# Designing a minibinder for a DUF86 domain-containing protein

The target is a DUF86 domain-containing protein, or possibly one domain of it. Its binding site is a largely helical surface where acidic side chains lie alongside lysines and hydrophobic groups.

Target sequence: MSRDKAFLRHILDEVKFLNNQFKGLELHELMEDEVLKRACVRSLEVIGEAVKNLSETFKRGHPEIEWRKIAGLRDKLIHHYFGVDWDIVWDIIRNKIPDLEEKIRRLIEEEF

Starting minibinder, 83 residues: MLSLDEIEKTLLEYADKQESEAALDFLKGVSQEYPLDEKERAQFTRLRQDLYDIAQEHKGDKEKAKEELKKEIKKFFKEVRKQ

Structure prediction before any mutation:
């Protein structure tokens, strides 16, 4: 398995987890679930790290994905004084992650 | 309670000082201290993301980062005032 394909599968696993866990979820339910709160931040971190490990040639070939923004996800969520910005976490997972799942699935199917 | 003008002024001052992290912390504080409705909360949440992305995109070019941050801040508050 190519190195890029392996990292794409890591991303796919995490986005599938997030989409499954957030299906039908309300924000207040997230805020009451300390296990899910920790898990979703970790998943976003794993996604960002996997993107950093993709080859630059591969990423340049697929500009439809905002690779730099994804690589910075974990740091984007953290404030110096306030810690994790749960409004941003919620927005990313509800409004960005479903689209990312579809795009990553397509890449794996078409390029490998 | 800070007005929209005071919030904008403070953000522009942070951009001038090239203190993007302080700007983001300030905006999060606004979200916590003020009774924002759902639309306003979403708008400020998107602003925090946009300002982070601009600062990261222009990392290593402080003058460009400052210019782009100020442009986005002014654009955001112009749009919010239209509502």
């Amino acid at each position: 398995m190519s190195r890029d394909k392996a990292f794409l599968r890591h991303i796919l696993d995490e986005v599938k987890f997030l989409n499954n866990q957030f299906k039908g979820l309300e924000l207040h339910e997230l805020m009451e679930d300390e296990v899910l709160k920790r898990a979703c931040v970790r998943s976003l971190e794993v996604i960002g790290e996997a993107v950093k490990n993709l080859s630059e040639t591969f990423k340049r070939g697929h500009p439809e994905i905002e690779w730099r923004k994804i690589a910075g996800l974990r740091d984007k969520l953290i404030h110096h004084y306030f810690g994790v910005d749960w409004d941003i976490v919620w927005d990313i997972i509800r409004n960005k992650i479903p689209d990312l799942e579809e795009k990553i699935r397509r890449l794996i199917e078409e390029e490998f | 309670m800070l007005s929209l003008d005071e919030i904008e002024k403070t953000l522009l001052e942070y951009a001038d000082k090239q203190e993007s992290e302080a700007a983001l912390d300030f905006l999060k504080g606004v979200s916590q201290e003020y009774p924002l409705d759902e639309k306003e909360r979403a708008q400020f949440t998107r602003l925090r993301q946009d300002l982070y992305d601009i600062a990261q995109e222009h990392k290593g070019d402080k003058e460009k980062a400052k210019e782009e941050l100020k442009k986005e801040i002014k654009k955001f508050f112009k749009e919010v005032r239209k509502q």

At the outset, binder helix 2 lies against target H79, Y81 and F82. Helix 3 faces the target's acidic D85, D87 and D91, its hydrophobic I88, and its K69, D75 and K76.

All structures and all gains or losses in binding come from computation, not experiment. Each trial makes replacements in the incumbent, the best design so far, and is compared with it.

## Trial 1

Problem: What happens with L24Y in helix 2 and D37G in a loop?

Solution: The variant roughly matches the incumbent in silico and is not kept. L24 only grazes target H79, whereas tyrosine rests against it and hydrogen-bonds to target D85. Binder K28 and R41 lose some packing, which may cancel the gain. Position 37 makes no lasting contact either way.

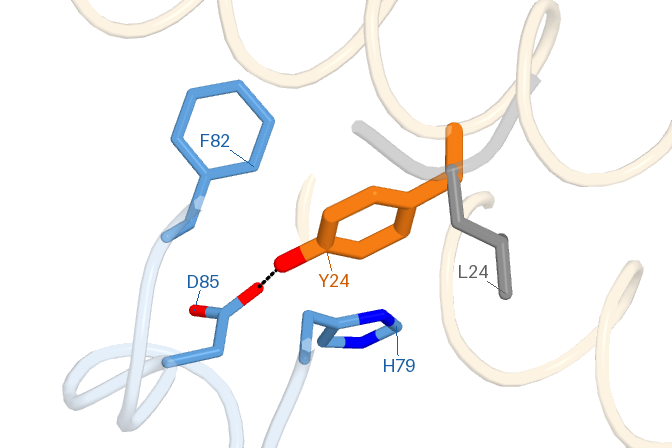
L24Y near target H79, F82 and D85, with the old side chain gray, the new one orange and target residues blue. The close-ups each come from a single predicted structure, whose polar contacts are dashed; some don't hold up in repeat predictions, and the text doesn't count them.

## Trial 2

Problem: How do D25A in helix 2 and R48K in helix 3 fare?

Solution: This pair underperforms in silico. Alanine touches target F82 but gives up D25's hydrogen bond to target H79 and its packing against Y81. K48 still pairs with target D85, but binder K28 loses its salt bridges to D85 and D87. The lost polar contacts plausibly explain the decline.

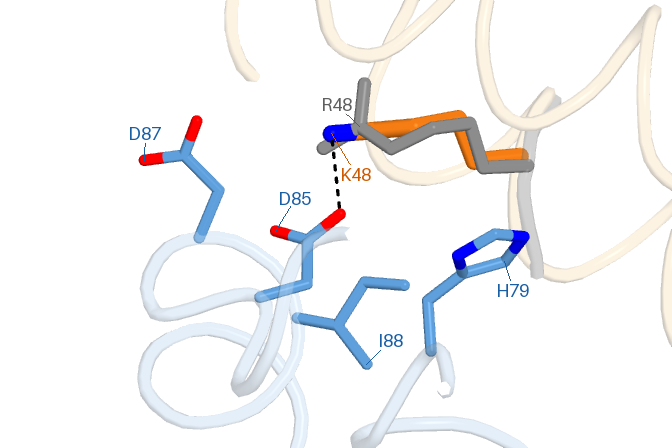
R48K beside target H79, D85, D87 and I88.

## Trial 3

Problem: What follows from Q49S and Y52W in helix 3, with L69A in helix 4?

Solution: The computed result is about level, so the incumbent stays. Serine hydrogen-bonds to target K76, replacing glutamine's bond to D91 and its packing against K76 and I88. The larger tryptophan adds target G72 to the D75 and K76 contacts. Binder K28 loses packing, perhaps offsetting this, while binder position 69 stays out of contact.

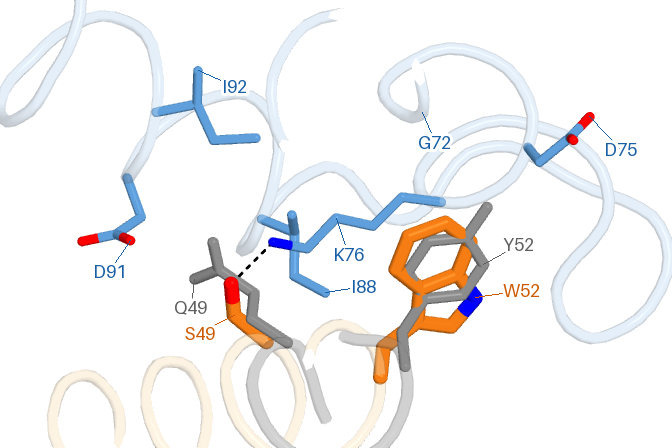
Y52W and Q49S with target G72, D75, K76, I88 and D91.

## Trial 4

Problem: What do Q49Y and D53E do in helix 3?

Solution: They underperform heavily in silico, with no reliable binding pose. Tyrosine may be too bulky where Q49 meets target K76 and I88, or the longer glutamate may disturb D53's salt bridge to K76.

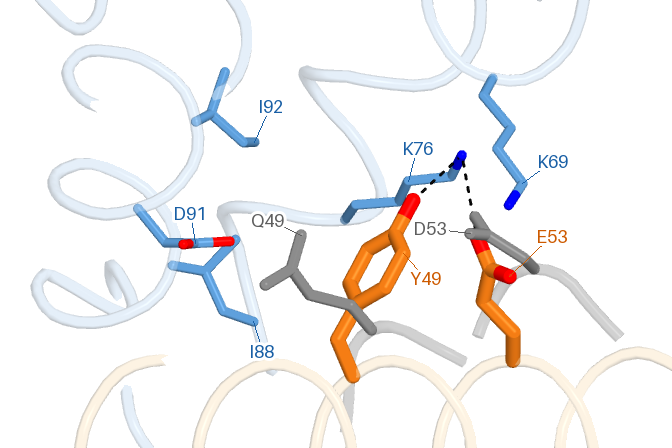
Q49Y and D53E near target K69, K76, I88 and D91.

## Trial 5

Problem: How does the design respond to R41K and T45V in helix 3?

Solution: It underperforms in silico, and its placement becomes uncertain. R41 had formed a salt bridge with target D87, and T45 had rested against D87 and I88. Charge and approximate size are preserved, so arginine's broad guanidinium group or threonine's hydroxyl may matter.

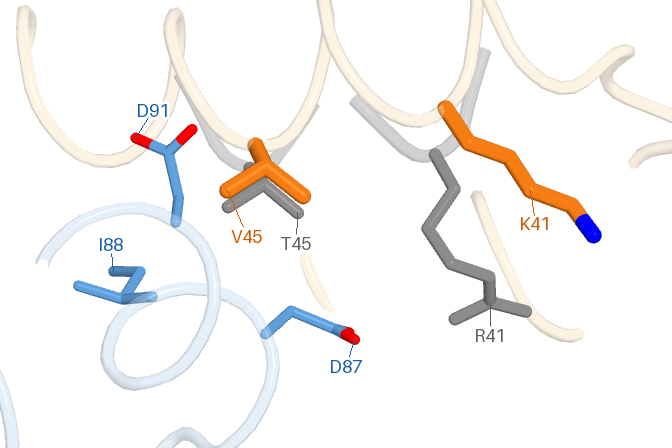
T45V and R41K beside target D87, I88 and D91.

## Trial 6

Problem: What about Q32I in helix 2, with R41Y and R48Y in helix 3?

Solution: The variant falls far below the incumbent in silico and cannot be placed reliably. Q32 had touched target F82, while the arginines paired with target D87 and D85. Neutral tyrosines cannot form those salt bridges, a likely cost.

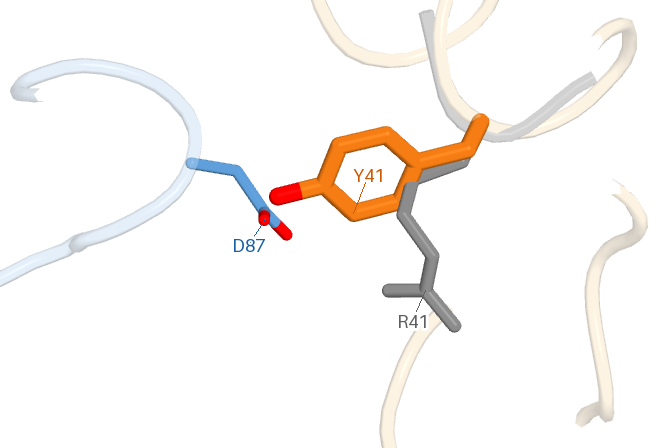
R41Y near target D87, overlaid on the incumbent's pose.

## Trial 7

Problem: Where do R46S, R48K and Q56K, all in helix 3, lead?

Solution: The design underperforms by a wide margin in silico, leaving no trustworthy pose. Serine cannot reproduce R46's salt bridge to target D91, and lysine may meet target D85 differently. Q56 had no stable contact to lose.

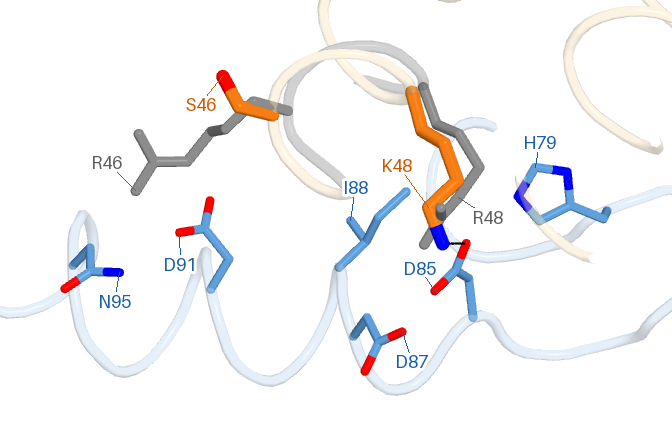
R48K and R46S with target D85, D87, D91 and N95.

## Trial 8

Problem: What is the effect of L24K in helix 2 with R46Y in helix 3?

Solution: In silico, the pair greatly underperforms, and its binding geometry is unresolved. L24 only brushed target H79, so removing the positive charge opposite target D91 seems the likelier cause, though neither replacement is isolated.

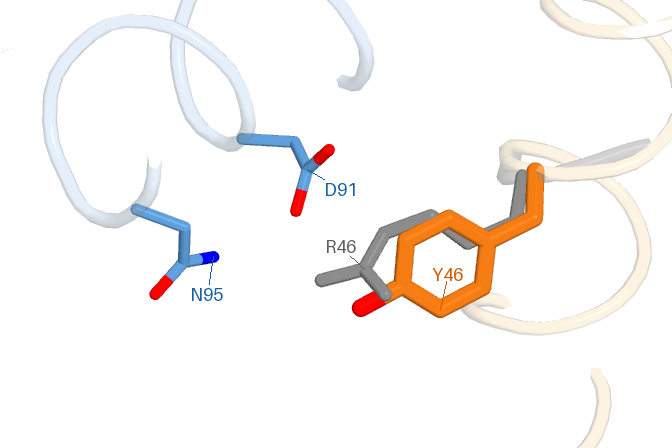
R46Y near target D91 and N95, superimposed on the incumbent's pose.

## Trial 9

Problem: How do D25F in helix 2 and R41N in helix 3 compare with the incumbent?

Solution: They underperform it severely in silico, without a dependable pose. Phenylalanine cannot supply D25's hydrogen bond to target H79, nor asparagine R41's salt bridge to target D87. Either loss could contribute.

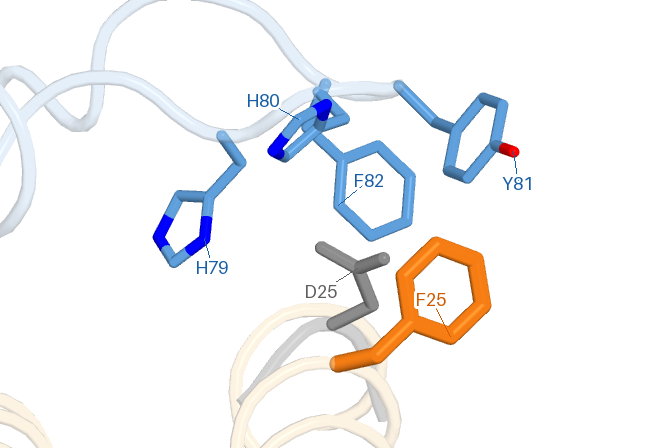
D25F beside target H79, H80, Y81 and F82.

## Trial 10

Problem: What results from K28I in helix 2, with R46H and R48V in helix 3?

Solution: This variant underperforms sharply in silico, and no clear pose emerges. The original side chains together paired with target D85, D87 and D91. Removing so much positive charge probably leaves that acidic patch without partners.

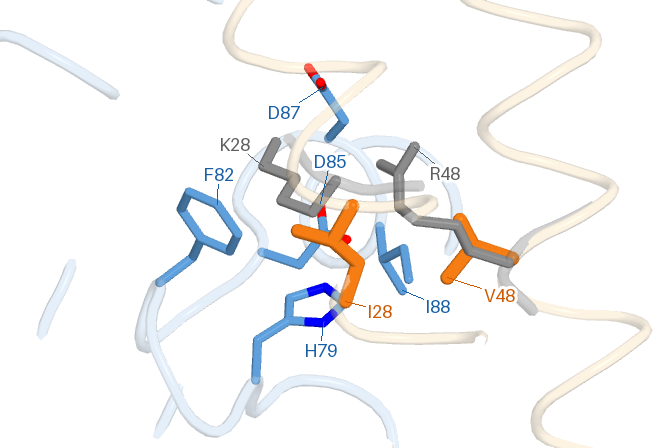
K28I and R48V on the incumbent's pose, near target H79, F82, D85 and D87.

## Trial 11

Problem: What comes of A42Q and D50N in helix 3, with K82S in helix 4?

Solution: The variant outperforms the incumbent in silico, and all three replacements carry forward. Unlike alanine, Q42 reaches target D91 and N95, though only lightly. Binder positions 50 and 82 make no lasting contact before or after. D50N might ease repulsion from the acidic site, but the contacts do not really explain the gain.

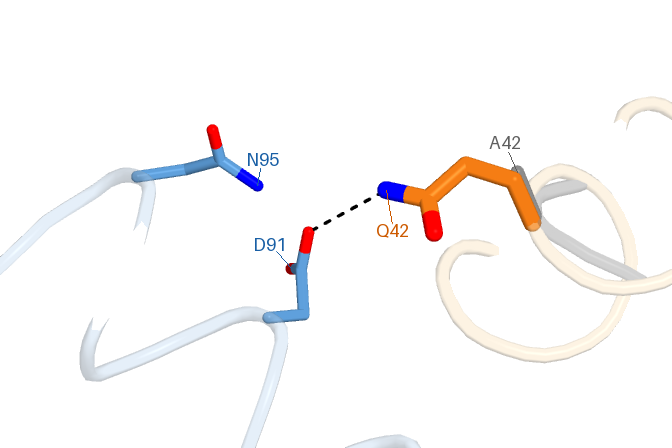
A42Q beside target D91 and N95.

## Trial 12

Problem: How do R46S and Q49S in helix 3 fare alongside G60E in a loop?

Solution: Together they underperform in silico. S49 hydrogen-bonds to target K76, but target D91 loses both R46's salt bridge and Q49's hydrogen bond, a plausible cost. Binder K28 also loses its bridge to target D87, while binder D25 picks up a bond to H79. Position 60 stays out of contact.

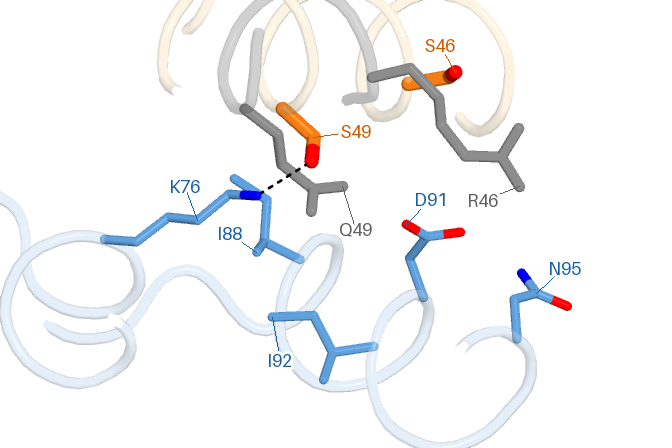
Q49S and R46S with target K76, I88, D91 and N95.

## Trial 13

Problem: What if R46S comes with Q18E in a loop and S20A in helix 2?

Solution: The design underperforms greatly in silico. Positions 18 and 20 make no stable contact, and S46 loses hold of target D91. New polar contacts, including binder R48 with target D87, apparently do not compensate. The missing arginine is suspect, but the contacts leave the size of the drop unexplained.

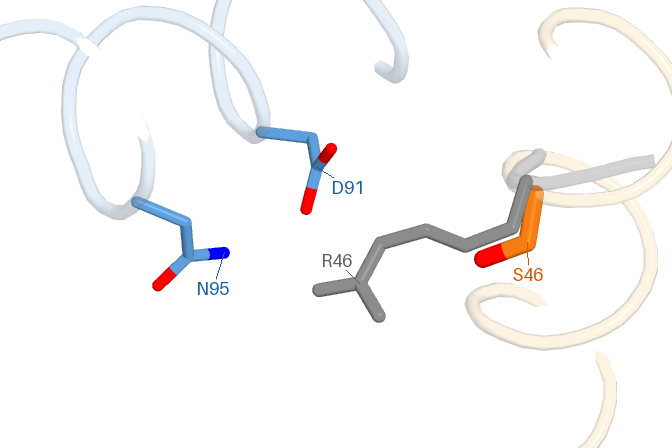
R46S near target D91 and N95.

## Trial 14

Problem: What do D25M and K28D in helix 2 bring, with Q42N in helix 3?

Solution: The variant lands far behind in silico, with no credible pose. In the incumbent, D25 and Q42 only skim the target, whereas K28 pairs with target D85 and D87. Reversing that charge probably turns attraction into repulsion.

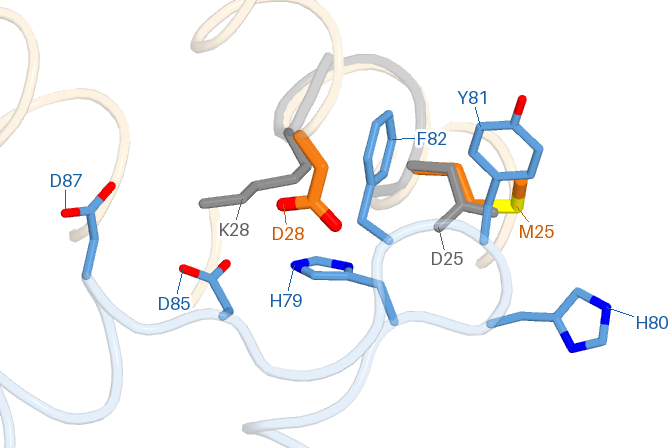
D25M and K28D overlaid on the incumbent's pose, near target H79, F82, D85 and D87.

## Trial 15

Problem: How does helix 3 respond to Q49I, N50D and Y52F?

Solution: The combination underperforms in silico. Isoleucine lies against target I88 and D91 but cannot make glutamine's hydrogen bond. Phenylalanine keeps the contacts with target D75 and K76, and D50 restores a negative charge without making contact. Binder D25 gains a bond to target H79, but binder K28 loses packing and its D87 salt bridge, so several causes are possible.

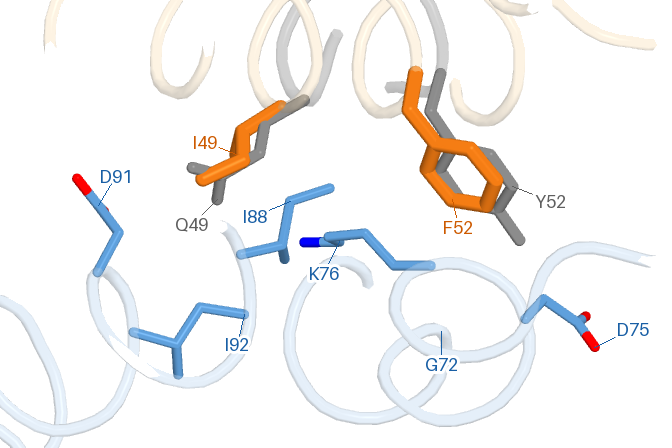
Q49I and Y52F with target D75, K76, I88 and D91.

## Trial 16

Problem: What happens with K28A and G29Y in helix 2, plus D53A in helix 3?

Solution: In silico the variant underperforms drastically, and its position is uncertain. The alanines remove K28's salt bridges to target D85 and D87, and D53's to target K76. Tyrosine may also crowd target F82, which G29 had grazed.

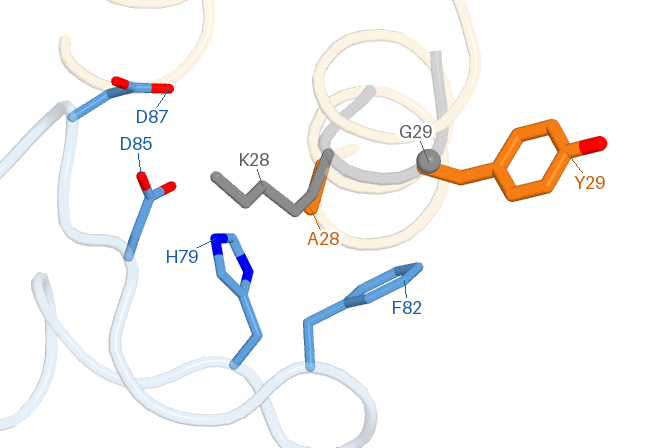
K28A and G29Y on the incumbent's pose, beside target H79, F82, D85 and D87.

## Trial 17

Problem: What follows from E38S in a loop and Q49S in helix 3?

Solution: The pair outperforms the incumbent by a large margin in silico, and both replacements are kept. S49 trades glutamine's packing and its bond to target D91 for hydrogen bonds to target K76, including one involving backbone.

The binder also shifts. Its L36 now nestles against target L27 and H28, while its K28 loses packing and its D37 comes close to the like-charged target E26. Position 38 makes no lasting contact before or after. A smaller residue at 49 and a less acidic loop may together permit the shift. Q49S brought no gain in trials 3 and 12, so its value seems to depend on its companions.

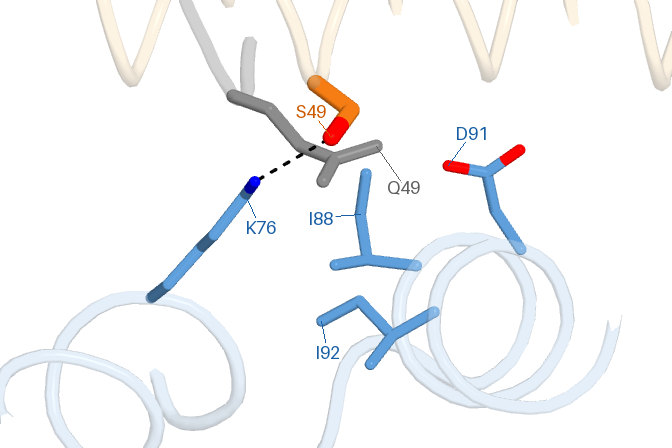
Q49S near target K76, I88, D91 and I92.

## Trial 18

Problem: What is the effect of T45K and Y52I in helix 3?

Solution: They underperform steeply in silico, with no dependable placement. Lysine may be too long for the space where T45 meets target D87, I88 and D91, and isoleucine lacks the flat ring that Y52 offers target K76.

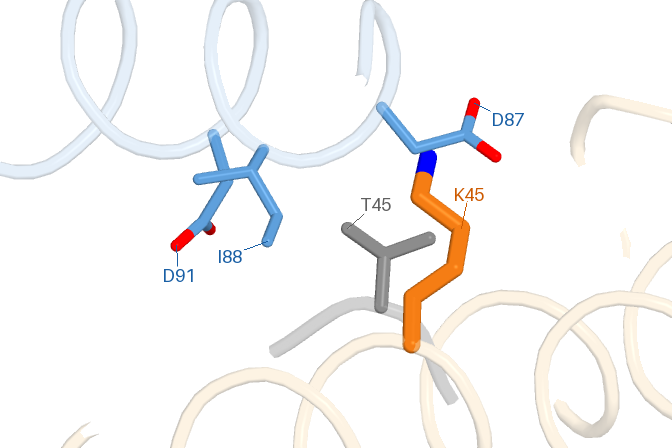
T45K among target D87, I88 and D91.

## What this target wants

The best design comes from trial 17 and carries E38S, A42Q, Q49S, D50N and K82S. It far outperforms the starting design in silico, and its interface is predicted with confidence.

Final sequence: MLSLDEIEKTLLEYADKQESEAALDFLKGVSQEYPLDSKERQQFTRLRSNLYDIAQEHKGDKEKAKEELKKEIKKFFKEVRSQ

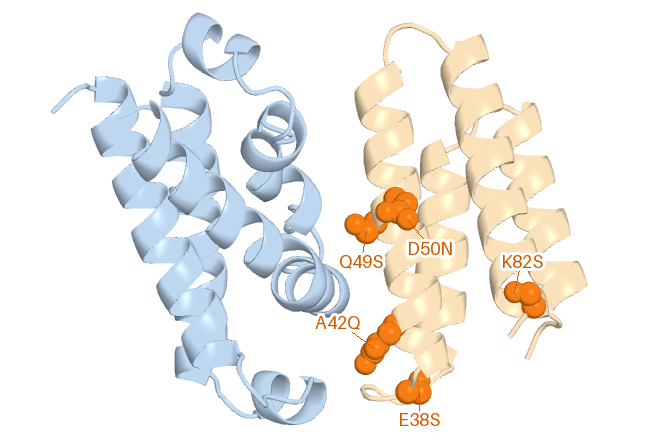
The final complex, with the target pale blue, the binder pale orange and side chains that differ from the start as orange spheres.

The predictions favor a helix 3 whose charges complement the target's: arginines at 41 and 48 opposite target D87 and D85, and aspartate at 53 opposite target K76. Between them, they favor a compact threonine at 45 against target I88, a hydrogen-bonding residue at 49 (serine in the final pose), and an aromatic ring at 52 against target K76. The preceding loop extends the interface, with hydrophobic L36 against target L27 and H28, and D37 hydrogen-bonding to their backbone and to the histidine side chain.

Binder K28 and R46 form salt bridges in the earlier pose, and every trial replacing either underperforms in silico, although neither is among the final design's main contacts.

The predictions disfavor removing or reversing positive charge opposite the acidic patch, and placing a long side chain at 45 or a bulky or purely hydrophobic one at 49. Because every trial combines replacements, these preferences for individual positions remain inferences.